Biochemist: An arginine juts from a helix of our target, a GCN5-related N-acetyltransferase from Eubacteriales, and meets several side chains of a 94-residue minibinder.

The target is: MNINFRKFRESDREDYLRMANSFYSPPAVLHKPDEAVFIANFNEALKPDGRLIAYIVEADGKTAGFGFSSLKFETEVGGMTLWLEELYIKPEYRGCGIGGSYFEFVKSEFGGKVKRIRLEVGPENVGAIRLYERNGFDFLDYRQMIIDY

The starting binder is: SAYTEKLAKMTPEEQLAEVEEIWGNLDLLSPFFPEDKQEKAKELAEAFRSAVESGASSEELKEKMDAFLDLSDDMFMDLAGGKDYGSEYLAQNR

What surrounds that arginine?

Structural biologist: It is target Arg130, with Arg134 a turn along the same helix. Nearby lie the target's glycine-rich stretch from Arg94 to Gly99, its loop around Ala28, and another loop bearing Glu124. Every structure and every effect on binding here comes from computation, not experiment. Each trial edits the working design, the best binder so far, and only improvements are carried forward.

Biochemist: If E88I were made, would predicted binding suffer?

Structural biologist: Yes, it would. Glu88, in the binder's last helix, only grazes the target loop from Val29 to His31, and isoleucine merely brushes target Ala28. A charged group is traded for almost no packing, and several polar contacts elsewhere disappear.

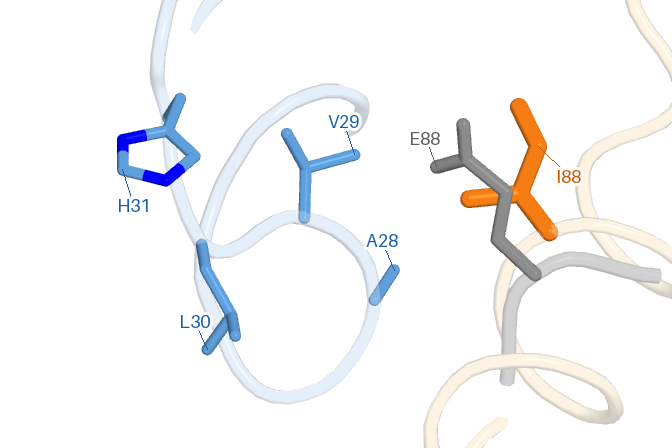
E88I near target Ala28 to His31, with the old side chain gray, the new one orange and target residues blue. Throughout, dashed lines are the polar contacts of just the one model drawn; the text counts only contacts that most of the models share.

Biochemist: Weaker or stronger in the model: the binder with D74L?

Structural biologist: Weaker. Asp74, on the binder's fourth helix, lies against target Gly95 and Gly97. Leucine rests on target Arg94 and Gly95 instead, and the pose shifts. Glycines mostly expose polar backbone, probably a poor match for a greasy side chain.

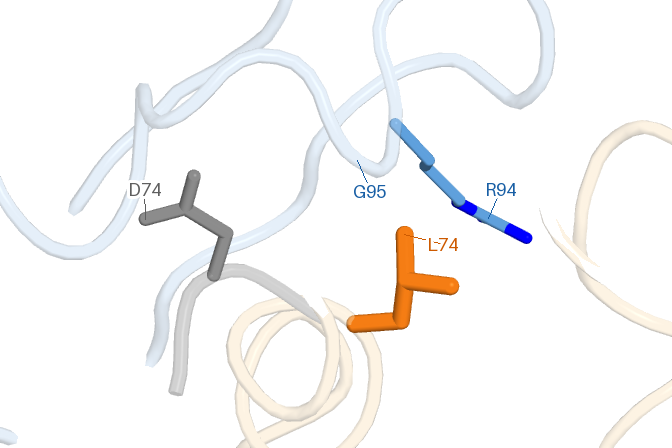
D74L beside target Arg94 and Gly95, with the old binder laid onto the new pose.

Biochemist: Would the E88W variant be expected to outcompete the working design?

Structural biologist: No, plausibly it would lose. Tryptophan does pack against target Ala28, Val29 and Leu30, which the glutamate hardly managed, but binder Tyr3 loses its hydrogen bond to target Arg130. More contact here does not pay.

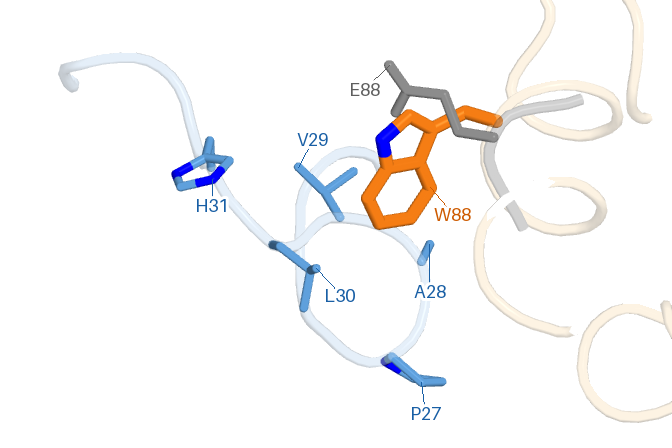
E88W with the target loop from Pro27 to His31.

Biochemist: Is predicted binding lower or higher after E88V?

Structural biologist: Lower. Valine makes no lasting contact with the target, and the same Tyr3 bond goes. Hydrophobic residues of differing size all lose here, so I infer that this edge position suits a polar side chain.

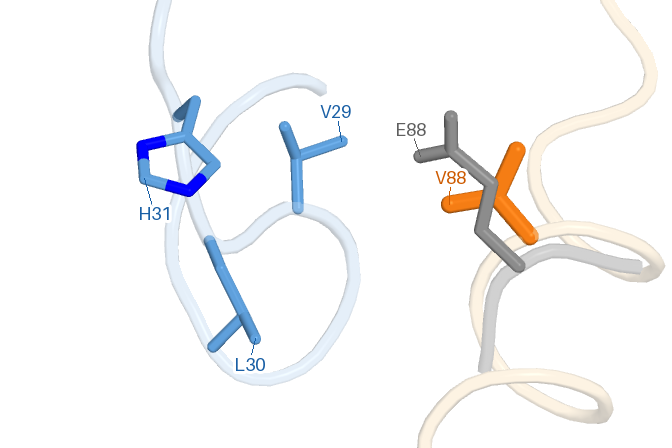
E88V near target Val29, Leu30 and His31.

Biochemist: Predict the direction in which S1T+Y3Q shifts affinity.

Structural biologist: Downward; affinity likely drops. At the binder's N-terminus, Ser1 rests on target Arg134, while Tyr3 hydrogen-bonds to Arg130 and covers it, Glu133 and Arg134. Threonine scarcely reaches the target, and glutamine keeps only Glu133. Uncovering the arginines may be the cost, though I cannot separate the edits.

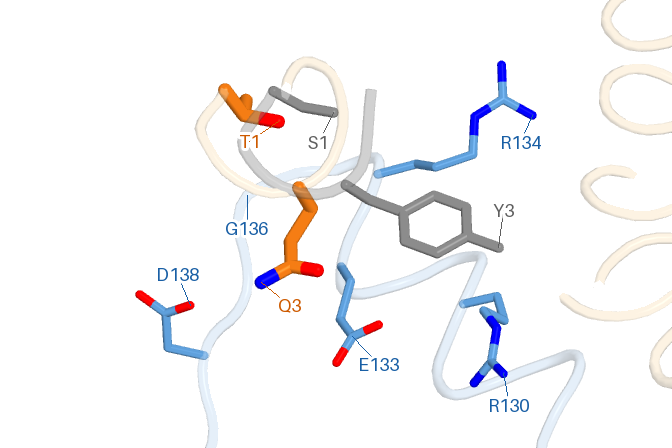
S1T+Y3Q near target Arg130, Glu133 and Arg134.

Biochemist: With N25S+L90A, would modelled binding suffer?

Structural biologist: Yes. Asn25, on the binder's second helix, hydrogen-bonds to the backbone of target Glu124, Val126 and Gly127, and Leu90, on its last helix, packs against target Glu124 and Asn125. Serine only skims the surface and alanine loses touch, so both seem too short.

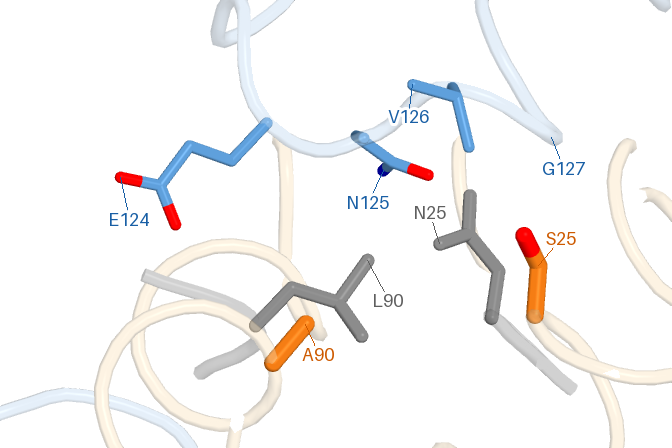
N25S+L90A beside target Glu124 to Gly127.

Biochemist: Is D74Y predicted to be weaker or stronger?

Structural biologist: Weaker. Tyrosine keeps the aspartate's contacts with target Gly95 and Gly97 and adds Cys96, but the backbone hydrogen bond from binder Gly81 to target Leu87 is lost. Taken with leucine, this suggests that bulk fits badly here.

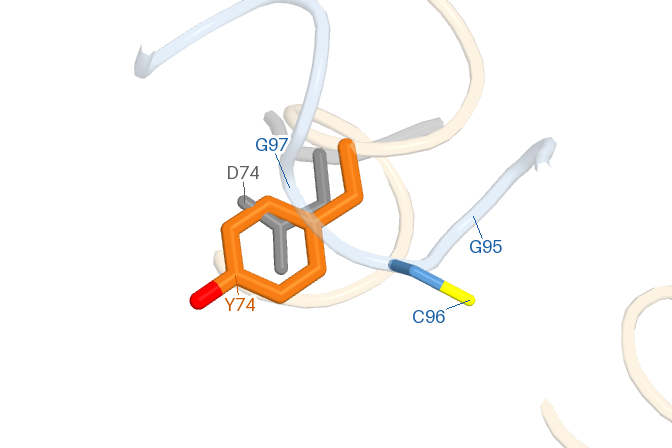
D74Y against target Gly95, Cys96 and Gly97.

Biochemist: Would E21Y+R94V be expected to beat the working design?

Structural biologist: No, it would probably lose. On the binder's second helix, Tyr21 keeps the glutamate's packing on target Val126 but cannot replace its salt bridge to Arg130. At the binder's C-terminus, Val94 gives up the arginine's salt bridge to target Glu124. Either lost charge pair could be responsible.

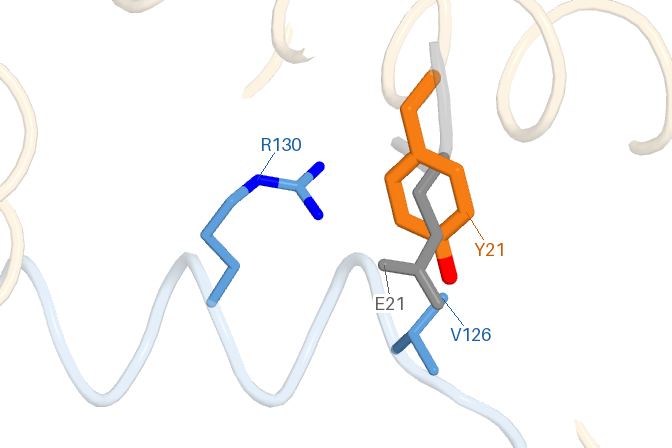
E21Y near target Val126 and Arg130.

Biochemist: After I22D, is computed binding lower or higher?

Structural biologist: Higher, so I22D enters the working design. Ile22, on the binder's second helix, packs against target Gly127 and Arg130. Aspartate instead forms salt bridges with both Arg130 and Arg134. Binder Tyr3 lets go of Arg130, but a carboxylate between positive charges apparently more than compensates.

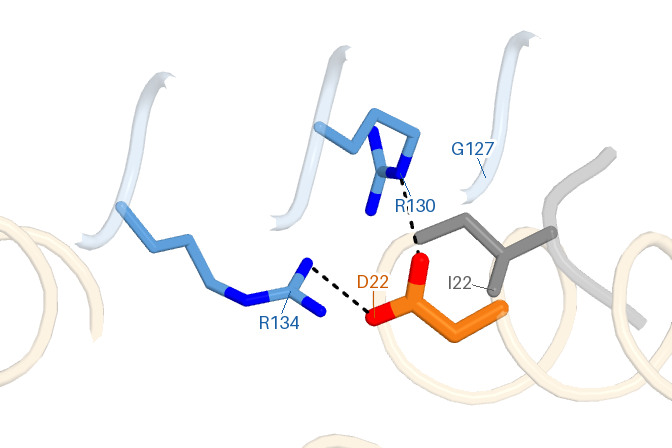
I22D with target Gly127, Arg130 and Arg134.

Biochemist: Which way do you predict D84E+G86M shifts affinity?

Structural biologist: Upward, most likely, and both edits are kept. They sit in the loop before the binder's last helix. Asp84 hydrogen-bonds to the backbone of target Gly122, whereas the longer glutamate lies against target Val29. Gly86 only brushes target Ala28, whereas methionine packs on it and makes a backbone-to-backbone hydrogen bond. The pair may seat this loop better, but neither edit can be credited alone.

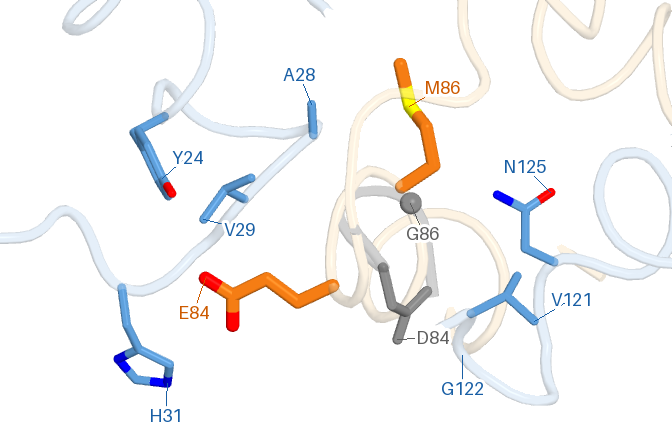
D84E+G86M with target Ala28, Val29, Gly122 and nearby residues.

Biochemist: If R94M were made, would predicted binding suffer?

Structural biologist: Yes, it would. The binder's Arg94 now hydrogen-bonds to the backbone of target Glu124 and leans on Val126. Methionine touches Glu124 but offers neither a side-chain donor nor a charge. As with valine, a nonpolar residue seems ill suited to this acidic neighbour.

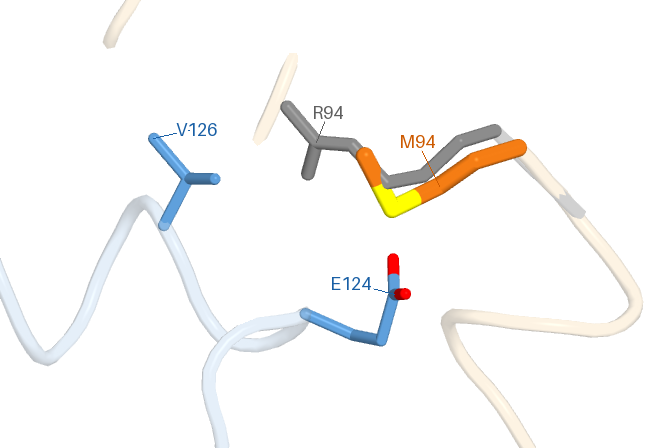
R94M near target Glu124 and Val126.

Biochemist: Weaker or stronger, by prediction: K37Y+D73E?

Structural biologist: Weaker. Lys37, on the binder's third helix, hydrogen-bonds to the backbone of target Gly95; tyrosine drops that bond and rests on target Arg94. On the fourth helix, Glu73 preserves the aspartate's packing on target Leu131 and salt bridge to Arg134. The pose shifts, and binder Phe32 and Phe33 lose their hold on target Arg94. I suspect the lysine's loss, but the edits come together.

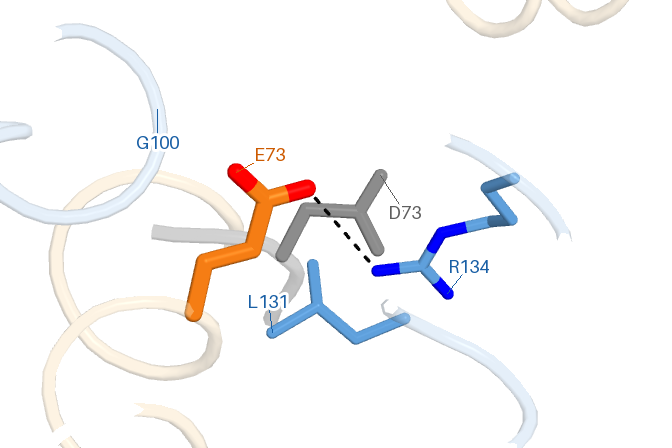
D73E with target Gly100, Leu131 and Arg134.

Biochemist: Would the A91K variant be expected to outcompete the working design?

Structural biologist: Plausibly not; they look evenly matched, so alanine stays. Ala91, in the binder's last helix, already touches target Glu124, and lysine adds a salt bridge to it. An exposed charge pair may barely repay the cost of shedding water and ordering a long side chain.

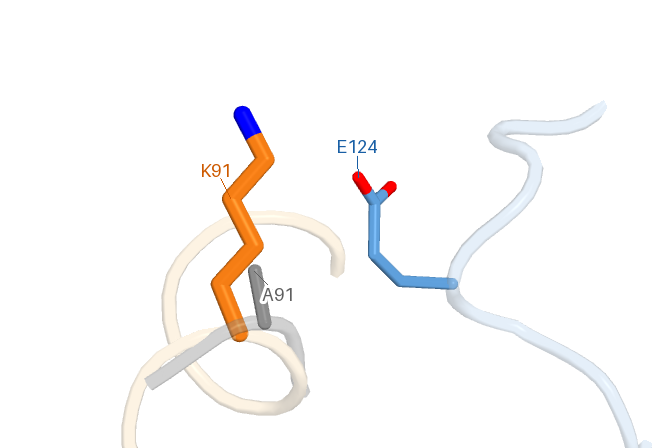
A91K beside target Glu124.

Biochemist: Is predicted binding lower or higher after E84H+L90K?

Structural biologist: Far lower. In the working design, Glu84 packs on target Val29, and Leu90 on target Glu124 and Asn125. With histidine and lysine there, the model cannot place the binder reliably, so I have no trustworthy contacts to explain the drop.

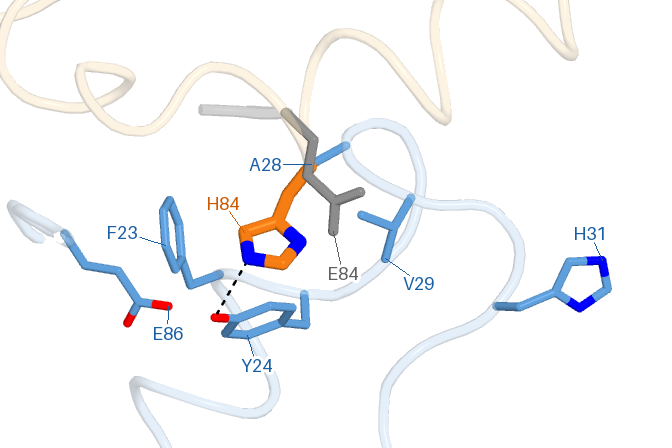
E84H near target Phe23, Tyr24, Ala28 and Val29.

Biochemist: Predict the direction in which D74N moves affinity.

Structural biologist: Neither direction; affinity is likely unchanged, and aspartate stays. Asparagine keeps the contact with target Gly97 but not Gly95, while binder Asp78 gains a hydrogen bond to the backbone of target Cys96. Given leucine and tyrosine, being small and polar seems to matter more here than charge.

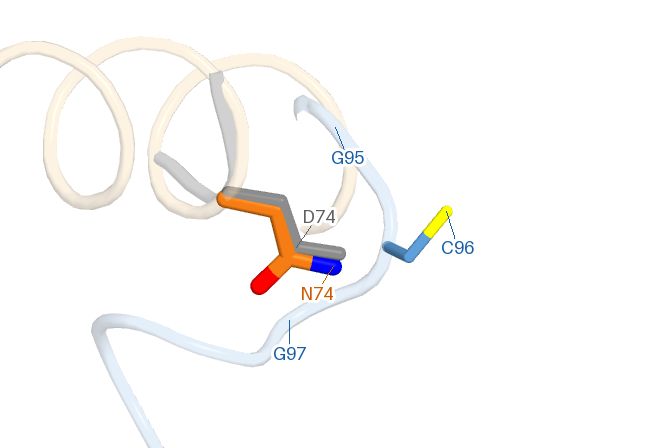
D74N beside target Gly95, Cys96 and Gly97.

Biochemist: If E18F+D73E were made, would modelled binding suffer?

Structural biologist: Yes, severely. Glu18, on the binder's second helix, has a salt bridge and a backbone hydrogen bond with target Arg130; phenylalanine merely packs against it. Glu73 still touches target Leu131 but swaps the salt bridge to Arg134 for a hydrogen bond to Asn135. Binder Gly81 and Met86 also lose their backbone bonds to the target. Losing an acidic partner at each arginine is a plausible cause, though neither edit is isolated.

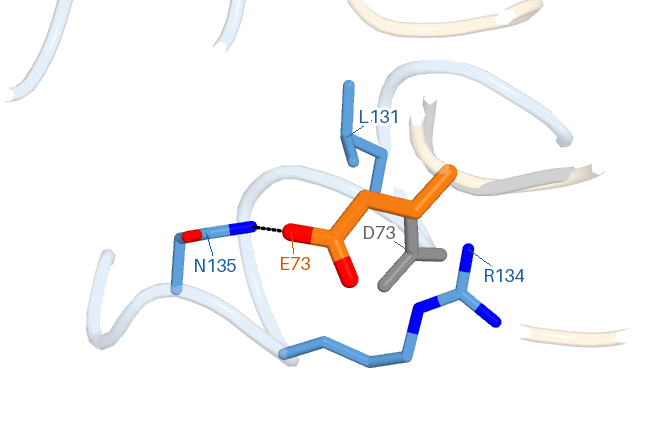
D73E with target Leu131, Arg134 and Asn135.

Biochemist: Weaker or stronger in the model: the binder with N25E?

Structural biologist: Stronger, and it joins the working design. By now binder Asn25 has lost its starting hydrogen bonds and only rests on target Gly127. Glutamate covers both Val126 and Gly127, and binder Lys83 gains a salt bridge to target Glu86. The extra reach may help, as may a negative charge near the start of a target helix.

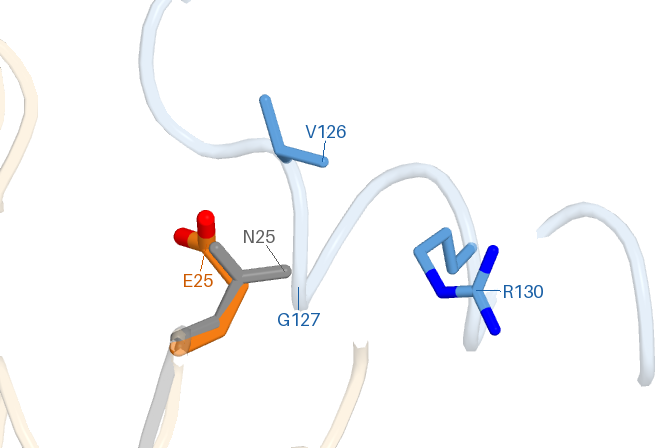
N25E with target Val126, Gly127 and Arg130.

Biochemist: Which design comes out best overall?

Structural biologist: The one carrying I22D+N25E+D84E+G86M. It is predicted to bind far better than the starting binder, with a confidently modelled interface.

Its sequence is: SAYTEKLAKMTPEEQLAEVEEDWGELDLLSPFFPEDKQEKAKELAEAFRSAVESGASSEELKEKMDAFLDLSDDMFMDLAGGKEYMSEYLAQNR

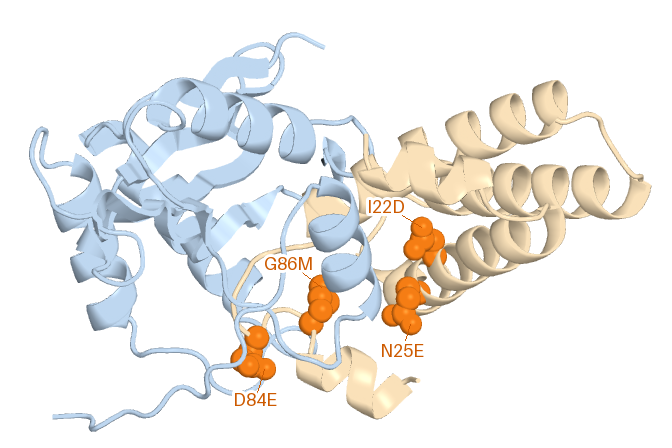
The final complex, with the target pale blue, the binder pale orange and side chains that differ from the start as orange spheres.

Biochemist: So what does this target want from a binder?

Structural biologist: Above all, the predictions favor acids facing target Arg130 and Arg134, supplied by binder Glu18, Asp22 and Asp73, with Glu21 and Glu25 close by. Along the target's glycine-rich stretch, they favor a small polar residue at binder position 74 and hydrogen bonds to the backbone, as from Lys37 and Asp78. Binder Phe76 and Met77 provide hydrophobic packing around target Leu131, though no trial tests them.

Toward the binder's C-terminus, the predictions favor Glu84 and Met86 as a pair, with Met86 against target Ala28, and keeping Leu90 and Arg94 beside target Glu124. They disfavor bulk at binder position 74, hydrophobic residues at 88 or 94, and edit pairs that strip acids from the target's arginines. An added contact, even a salt bridge, does not by itself raise predicted affinity.